The target is a type II toxin-antitoxin system RelE/ParE family toxin from an unclassified Campylobacter.

Target sequence: MRKITYNSRFESEILGIVEFIARRDGFARAEKLYNEIYAKIAKIPYMPFAYRLDPMANDKNTRDLIYKGFVVPFYISSDKIEILGIYKANLWSGGQNYDMP

Starting minibinder sequence: QSKLDKVLRRLLSYFPDQDPEDAEAFLPFLLRILRRQAFYAEDLLESTDDEEERKRLEEALRVIKEAIEEAIEQMAIIEEALAEEHRRRRRRQ

Predicted structure:
């Protein structure tokens, strides 16, 4: 199975989501969501090409995990799954920001 | 200030206003998150040749390490608040 790596953008963005949920719904809910997102990510290497094509990437190797309104774009290489970021669905053209500086 | 720095400051600012028992439960989790991010940033720095990405990682690591220190300080403050509450309850018995 391919190894999972995390882009630093994802690490920053997941912390922002934890803060948002903690403020809105409390600390227990934030911890639960954090753990659930990582659990879903851990399943990606089983069938990585079964996930939705990222509509902004126009690339068969860039796919989205979608969970509870959050989008987790990832890139499939020969030996790795790179987690590119995480964002709330449909607010901004976020896909381009994580692919190209 | 980076987005990461702003998020961390907001998370840490909640704890003076929360029930100490709830804050005490969440701060160890927050510390685990921060240590994971520091470890990952250090690992990426060892393998990254791009100067702009290295610069971003170094700044992120600095911010994360500062947040770890602040989280440890907040834990100490909350632990003292809980200890004082227990002493007050004992004196009232």
């Amino acid at each position: 199975m391919r190894k999972i790596t995390y882009n630093s953008r994802f690490e920053s963005e997941i912390l922002g989501i934890v803060e948002f949920i903690a403020r809105r719904d409390g600390f227990a809910r934030a911890e639960k969501l954090y753990n659930e997102i990582y659990a879903k990510i851990a399943k990606i290497p089983y069938m990585p090409f079964a996930y939705r094509l990222d509509p902004m990437a126009n690339d068969k190797n860039t796919r989205d995990l979608i969970y509870k309104g959050f989008v987790v774009p990832f890139y499939i290489s020969s030996d790795k799954i790179e987690i590119l970021g995480i964002y709330k669905a449909n607010l901004w053209s976020g896909g381009q920001n994580y692919d190209m500086p | 200030q980076s987005k990461l720095d702003k998020v961390l400051r907001r998370l840490l600012s909640y704890f003076p206003d929360q029930d100490p028992e709830d804050a005490e439960a969440f701060l160890p989790f927050l510390l685990r998150i921060l240590r994971r991010q520091a470890f990952y940033a250090e690992d990426l720095l060892e393998s990254t040749d791009d100067e702009e990405e290295r610069k971003r990682l170094e700044e992120a690591l600095r911010v994360i390490k500062e947040a770890i220190e602040e989280a440890i300080e907040q834990m100490a403050i909350i632990e003292e608040a809980l200890a004082e509450e227990h002493r007050r309850r004992r004196r009232r018995q």

Every structure and outcome here is computed by structure prediction, and no binding has been measured.

## Positions 15 and 29

The starting design has no reliably predicted placement on the target, so its Phe15 and Phe29 have no known partners. What does F15Y/F29L do, adding a hydroxyl to one ring and replacing the other with a branched chain?

The modelled interaction gets weaker. The variant's placement is uncertain too, leaving no contacts to explain why, and the start remains the working design.

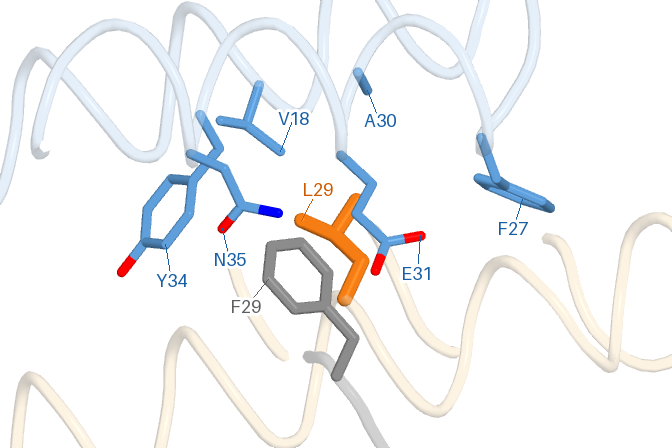
F29L near target Val18, Phe27, Glu31 and Tyr34, with the old side chain in gray, the new one in orange and target residues in blue. Dashes in these pictures mark polar contacts in a single prediction; only those that persist from model to model count as bonds in the text.

## Positions 8 and 11

Binder Leu8 and Leu11, in the first helix, also lack assignable contacts. How does L8H/L11Y fare, with two rings bearing polar atoms in their place?

It weakens the modelled interaction and is set aside. The binder still has no settled position, so neither substitution can be singled out.

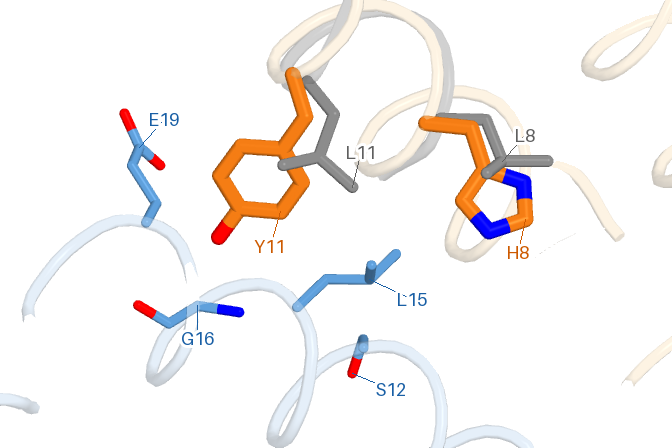
L8H/L11Y near target Ser12, Leu15 and Glu19, with the old binder laid onto the new pose.

## Positions 7 and 73

Val7 lies in the binder's first helix and Glu73 in its third, both without known partners. What follows from V7T/E73A, which swaps a methyl for a hydroxyl and removes a negative charge?

The modelled interaction gets stronger, and this variant becomes the working design. The binder now has a defined position, with Thr7 against target Leu15 and Ala73 making no consistent contact. Threonine keeps valine's branched shape while tolerating water better, which may suit this spot, though the lost charge could also contribute.

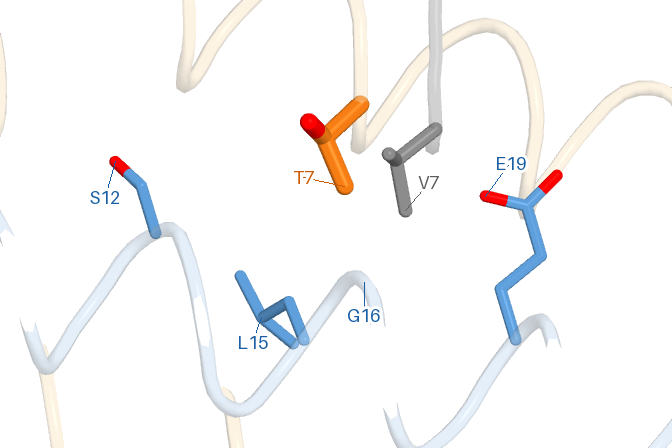
V7T beside target Ser12, Leu15 and Glu19.

## Positions 26 and 29

In the binder's second helix, Phe26 rests on target Val18 and Phe27, while Phe29 meets Val18, Ala30, Glu31 and Tyr34. What happens with F26L/F29Y?

The modelled interaction becomes much weaker, and the pair is dropped. The placement turns uncertain. Leucine may cover too little of this largely nonpolar patch, or the tyrosine hydroxyl may be awkward to bury there.

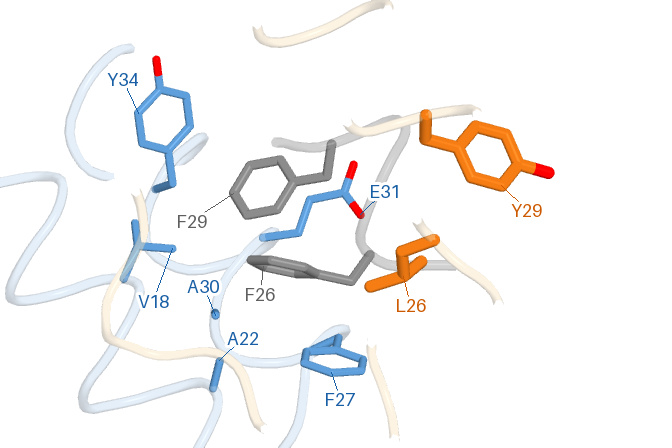
F26L/F29Y near target Val18, Phe27 and Tyr34, with the variant laid onto the earlier design's pose.

## Positions 4, 23 and 32

Binder Leu4 grazes target Ser12 and Leu15, Ala23 brushes target Phe27, and Arg32 forms a salt bridge with target Glu31. Where does L4W/A23P/R32Y take the design?

To a far weaker modelled interaction, so the working design stays. The variant cannot be placed with confidence. A bulky tryptophan, a proline that could distort the second helix and a lost charge pair all arrive together, and their effects cannot be separated.

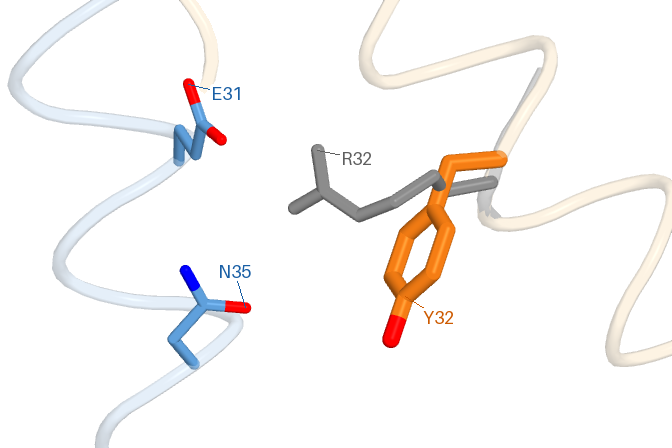
R32Y near target Glu31 and Asn35, with the variant laid onto the earlier design's pose.

## Positions 22 and 37

Binder Asp22 lies against target Phe27. Binder Gln37 hydrogen-bonds to both the backbone and side chain of target Glu11, and also touches Leu15. What comes of D22N/Q37S?

A weaker modelled interaction results, and the variant is discarded. Its position on the target is unresolved. Serine is probably too short to reproduce glutamine's bonds, although neutralizing Asp22 may play a part.

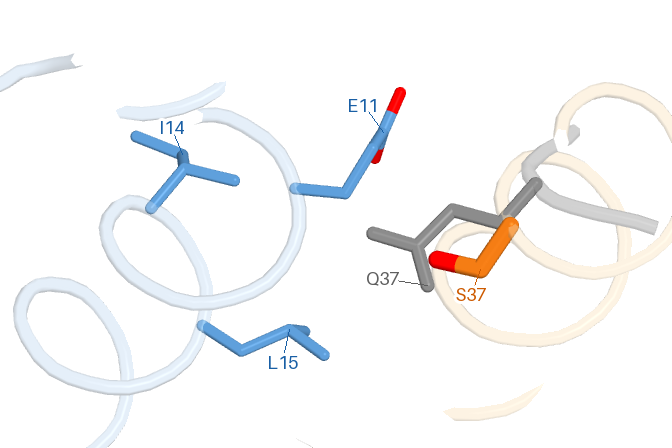
Q37S beside target Glu11, Ile14 and Leu15.

## Positions 3 and 8

In the binder's first helix, Lys3 touches target Ser12 and Leu8 touches target Leu15. How does the design respond to K3P/L8A?

The modelled interaction weakens sharply, and neither substitution is kept. No dependable placement remains. Alanine plausibly gives up nonpolar contact with Leu15, while proline removes a positive charge and constrains the start of the helix.

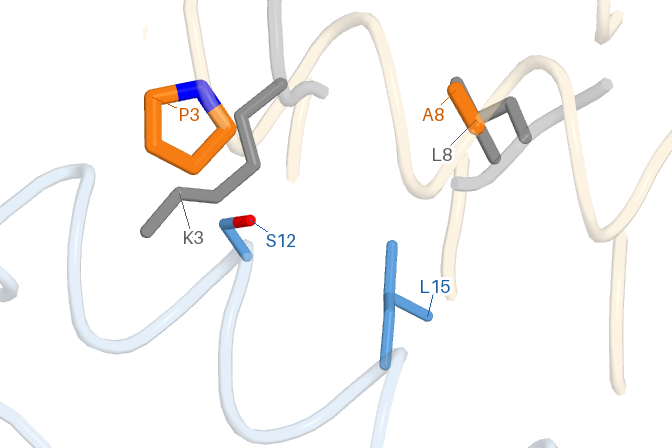
K3P/L8A beside target Ser12 and Leu15.

## Positions 3 and 10

Binder Lys3 sits by target Ser12, and binder Arg10 lies along target Glu19, forming a salt bridge with it. What is the effect of making both neutral with K3N/R10M?

This pair leaves the modelled interaction much weaker and is rejected. The binder again has no clear position. Methionine cannot pair with the charge of Glu19, a likely cost, but the loss of Lys3 may add to it.

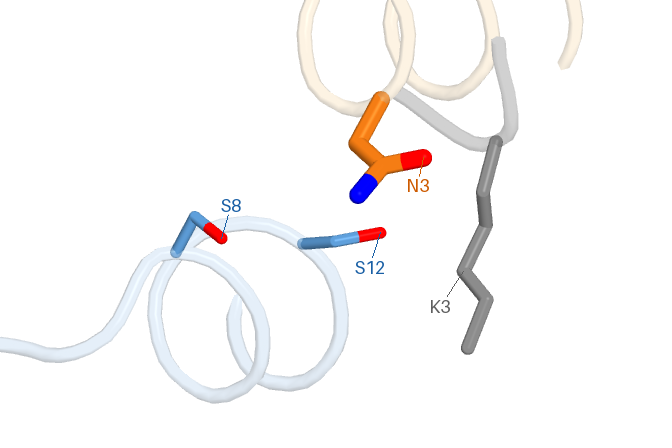
K3N near target Ser8 and Ser12.

## Positions 29 and 33

Binder Phe29 spans target Val18, Ala30, Glu31 and Tyr34, and one turn along, Ile33 shares Val18 and Tyr34. What does F29Y/I33G make of this cluster?

The modelled interaction gets far weaker, so the working design stands. The placement becomes unreliable. Glycine removes a nonpolar side chain and tends to loosen helices. Still, both variants carrying Tyr29 have lost heavily, so glycine cannot be assigned the whole loss.

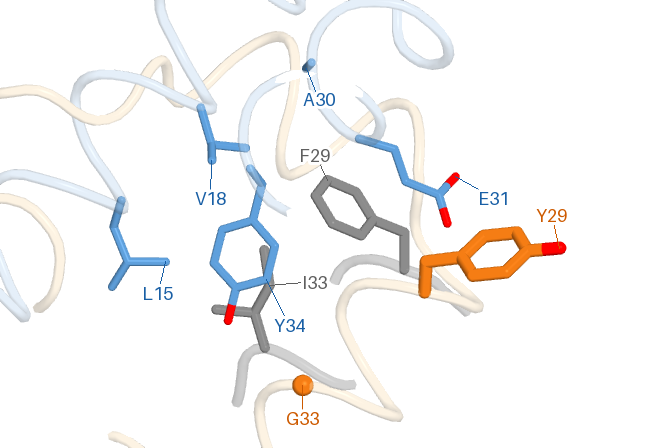
F29Y/I33G near target Val18, Ala30 and Tyr34, with the variant laid onto the earlier design's pose.

## Position 37

Binder Gln37 hydrogen-bonds to target Glu11 and touches Leu15. What if its shape stays but its amide becomes an acid, through Q37E alone?

The modelled interaction gets weaker, and glutamine is retained. The variant has no trustworthy placement. Charged glutamate cannot donate hydrogen bonds and would probably repel Glu11. Together with the serine variant, this suggests a need for both reach and a donor group.

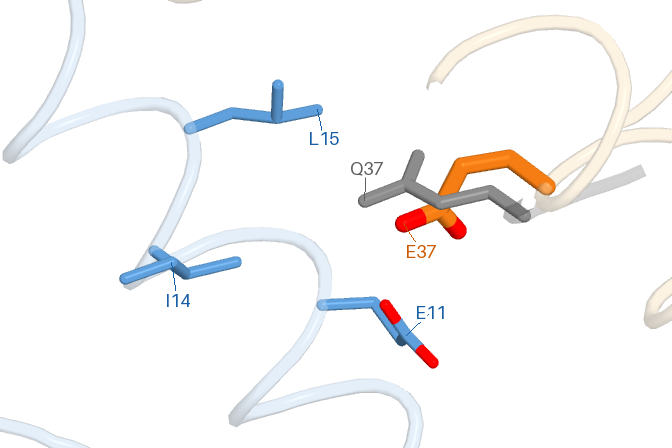
Q37E beside target Glu11, Ile14 and Leu15.

## Position 11

Binder Leu11 nestles against target Leu15 and Glu19. Does it matter where the side chain branches, as L11I asks?

The modelled interaction is essentially unchanged, and the working design keeps leucine. Ile11 reaches the same two target residues, suggesting that either nonpolar chain of this size will serve.

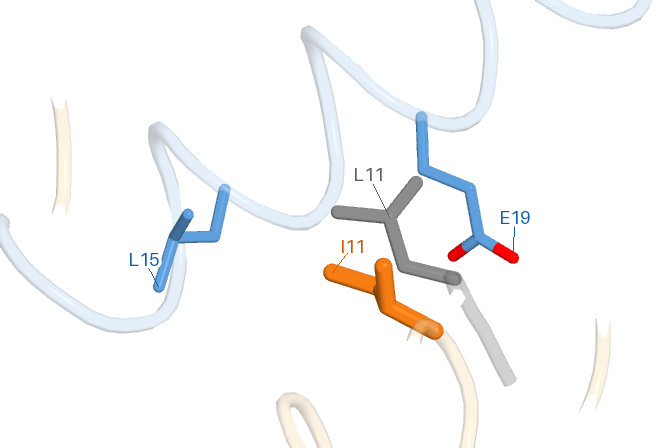
L11I beside target Leu15 and Glu19.

## Positions 14 and 33

Binder Tyr14 leans on target Arg23, and binder Ile33 on target Val18 and Tyr34. How does Y14L/I33R turn out?

Much weaker is the verdict on the modelled interaction, and the pair is left behind. The binder's position can no longer be trusted. Arginine would bring a charge into a nonpolar contact, and both replacements of Ile33 have accompanied large losses. Leu14 may also be a poor fit.

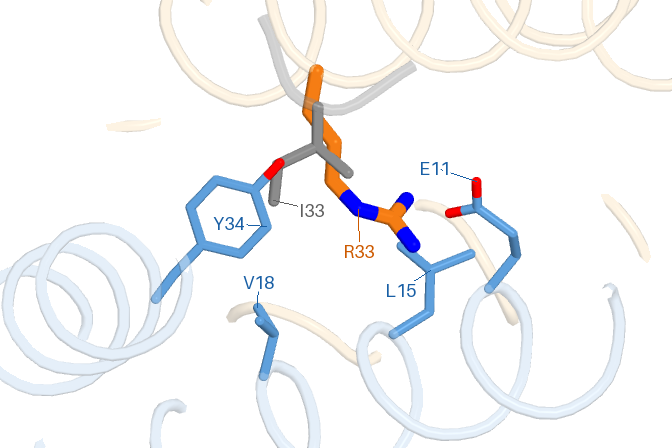
I33R near target Leu15, Val18 and Tyr34, with the variant laid onto the earlier design's pose.

## Position 4

Binder Leu4 makes only glancing contact with target Ser12 and Leu15. What does a long, positively charged side chain do here, in L4R?

The modelled interaction gets much stronger, making this the working design. Arg4 hydrogen-bonds to target Ser8, makes a backbone hydrogen bond with Ser12, and lies against Ser12 and Leu15. Arginine probably suits this mixed surface because its stem offers nonpolar contact while its tip reaches polar partners. As a lone substitution, it earns the credit.

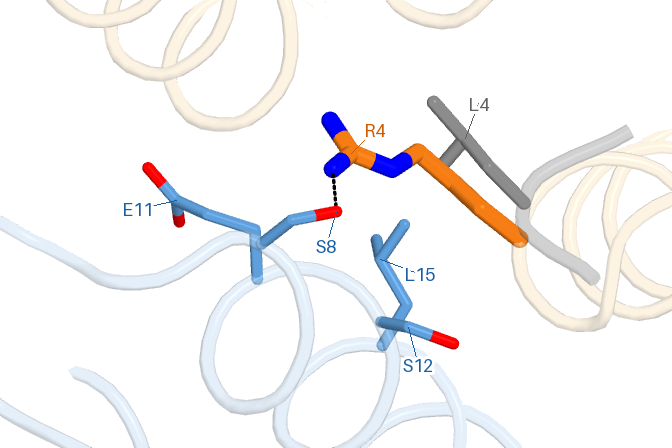
L4R among target Ser8, Glu11, Ser12 and Leu15.

## Positions 36 and 44

In the binder's second helix, Arg36 hydrogen-bonds to target Tyr34 and rests on Tyr38, while Leu44 skims target Thr5 and Tyr6. What does R36Q/L44K bring?

It strengthens the modelled interaction, and both substitutions are carried forward. Gln36 only brushes Tyr34, but Lys44 hydrogen-bonds to the backbone of Tyr6. Elsewhere, binder Arg4 gains a salt bridge with target Glu11 and binder Gln18 meets target Phe27, while Gln37 loses its bond to the Glu11 side chain. Lysine's reach to the target backbone may help, but the gain belongs to the pair.

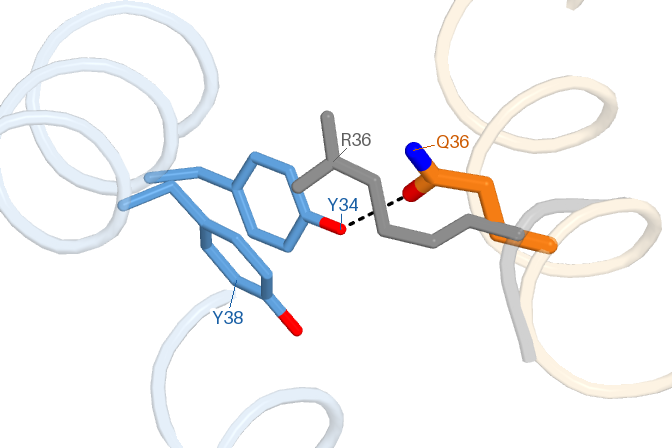
R36Q beside target Tyr34 and Tyr38.

## Positions 41 and 82

Neither Ala41, in the binder's second helix, nor Leu82, in its third, touches the target consistently. What should we expect of A41V/L82M?

The modelled interaction becomes far weaker, and the variant is dropped. Val41 grazes target Glu11, and Met82 has no regular partner. Binder Phe29 gains contact with target Val18 and Ala30, and Gln37 with Leu15, but Tyr14 and Gln18 both leave target Phe27. The binder may have shifted unfavorably, though these contacts hardly explain so large a loss.

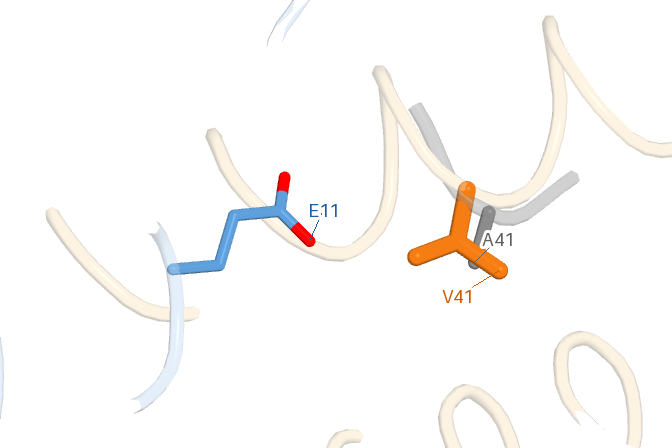
A41V beside target Glu11.

## Positions 32, 36 and 63

Binder Arg32 pairs with target Glu31, Gln36 lightly touches target Tyr34, and Val63 in the third helix has no steady partner. What is the result of R32Q/Q36R/V63G?

The modelled interaction weakens greatly, and the working design is unchanged. Gln32 loses the salt bridge, Gly63 makes no lasting contact, and the restored Arg36 lies against target Tyr34 and Tyr38. Binder Phe29 gains target Ala30 and Ile33 gains Val18, while Gln18 leaves Phe27. Glycine may destabilize the binder's helix, but this variant cannot isolate the cause.

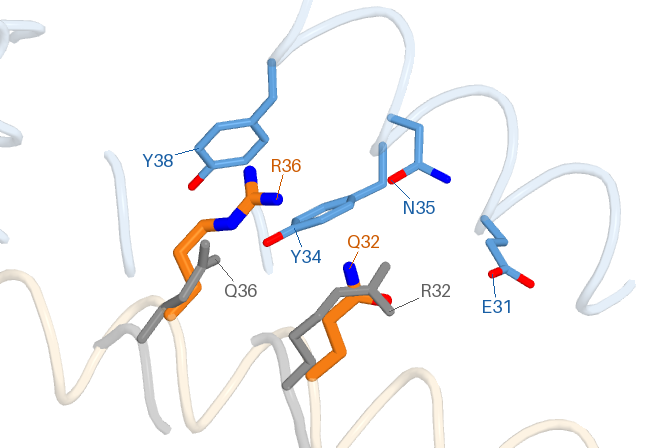
R32Q/Q36R near target Glu31, Tyr34 and Tyr38.

## Positions 8 and 14

Binder Leu8 contacts target Leu15, and binder Tyr14 now touches both target Arg23 and Phe27. How does trimming each, with L8A/Y14F, play out?

The modelled interaction is much weaker, so neither is adopted. The prediction no longer settles on a placement. Both variants containing Ala8 have lost heavily, hinting that leucine's bulk matters, although the missing hydroxyl at position 14 could contribute.

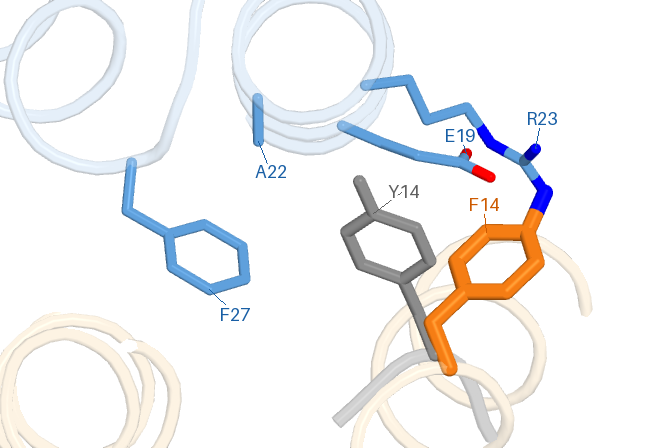
Y14F near target Ala22, Arg23 and Phe27.

## Position 3

Binder Lys3 now makes only slight contact with target Glu13. What does K3P do by itself?

It makes the modelled interaction weaker, and lysine stays. Pro3 just reaches target Ser12. Such faint contacts explain little, but all three variants lacking Lys3 have lost ground, so its positive charge near an acidic part of the target may be useful.

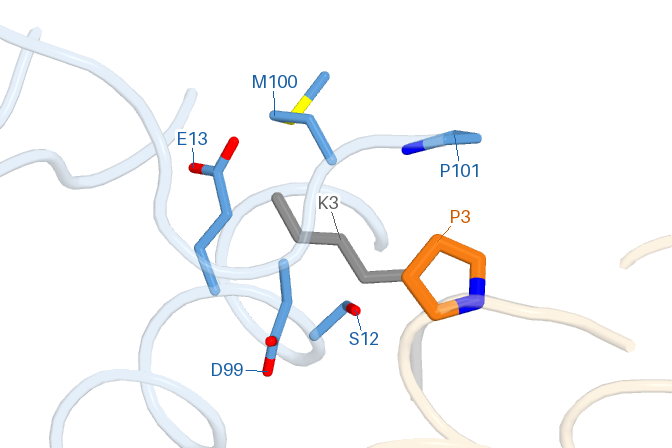
K3P near target Ser12 and Glu13.

## Positions 14, 32 and 40

Binder Tyr14 touches target Arg23 and Phe27, Arg32 forms its salt bridge with target Glu31, and Tyr40 rests on target Tyr6. Where does Y14M/R32Q/Y40N lead?

The modelled interaction gets stronger, and the variant becomes the working design. Met14 keeps Arg23 and Phe27 and adds target Ala22, Asn40 hydrogen-bonds to target Glu11, and Gln32 has no steady partner. Binder Thr7 loses contact with target Glu19, and Asp22 with Phe27. Methionine's flexibility and asparagine's donor group may both help, though neither is tested alone. Since R32Q appears in both a loss and a gain, the Glu31 salt bridge seems dispensable, at least in this setting.

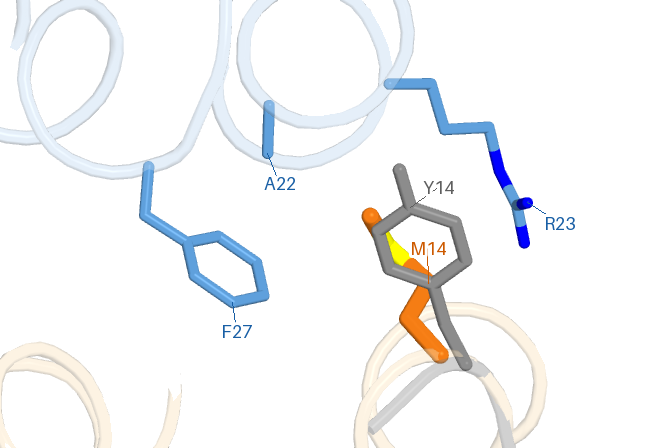
Y14M beside target Ala22, Arg23 and Phe27.

## What the predictions favor

This last variant is the best overall, with a confidently predicted interface and a far stronger modelled interaction than the start. It carries L4R/V7T/Y14M/R32Q/R36Q/Y40N/L44K/E73A.

Final sequence: QSKRDKTLRRLLSMFPDQDPEDAEAFLPFLLQILRQQAFNAEDKLESTDDEEERKRLEEALRVIKEAIEEAIAQMAIIEEALAEEHRRRRRRQ

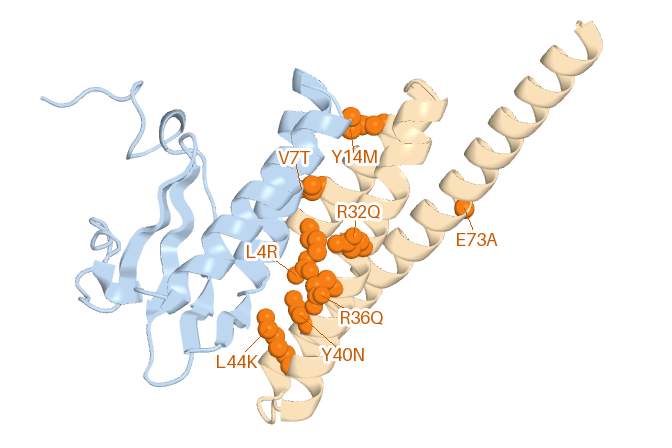
The final complex, with the target in pale blue, the binder in pale orange and side chains that differ from the start as orange spheres.

Around target Glu11, the predictions favor hydrogen-bond donors and positive charge. Binder Arg4, the one substitution shown to give a large predicted gain alone, pairs with Glu11 and bonds to Ser8 and Ser12. Gln37 bonds to the Glu11 backbone, Asn40 to its side chain, and Lys44 to the backbone of nearby Tyr6. Further along the target helix, Glu19 is matched by binder Arg10.

The rest of the interface mainly favors nonpolar contact. Binder Thr7 and Leu8 cover target Leu15, and position 11 accepts leucine or isoleucine against Glu19. Binder Met14, Phe15, Gln18 and Phe26 gather around target Phe27, while Phe29 and Ile33 meet target Tyr34.

The predictions disfavor an acid at binder position 37 and proline in place of Lys3. With less certainty, because these changes come in combinations, they also argue against shrinking Leu8 or Gln37, neutralizing Arg10, replacing Phe29, putting a charge at position 33, and introducing glycine within the helices.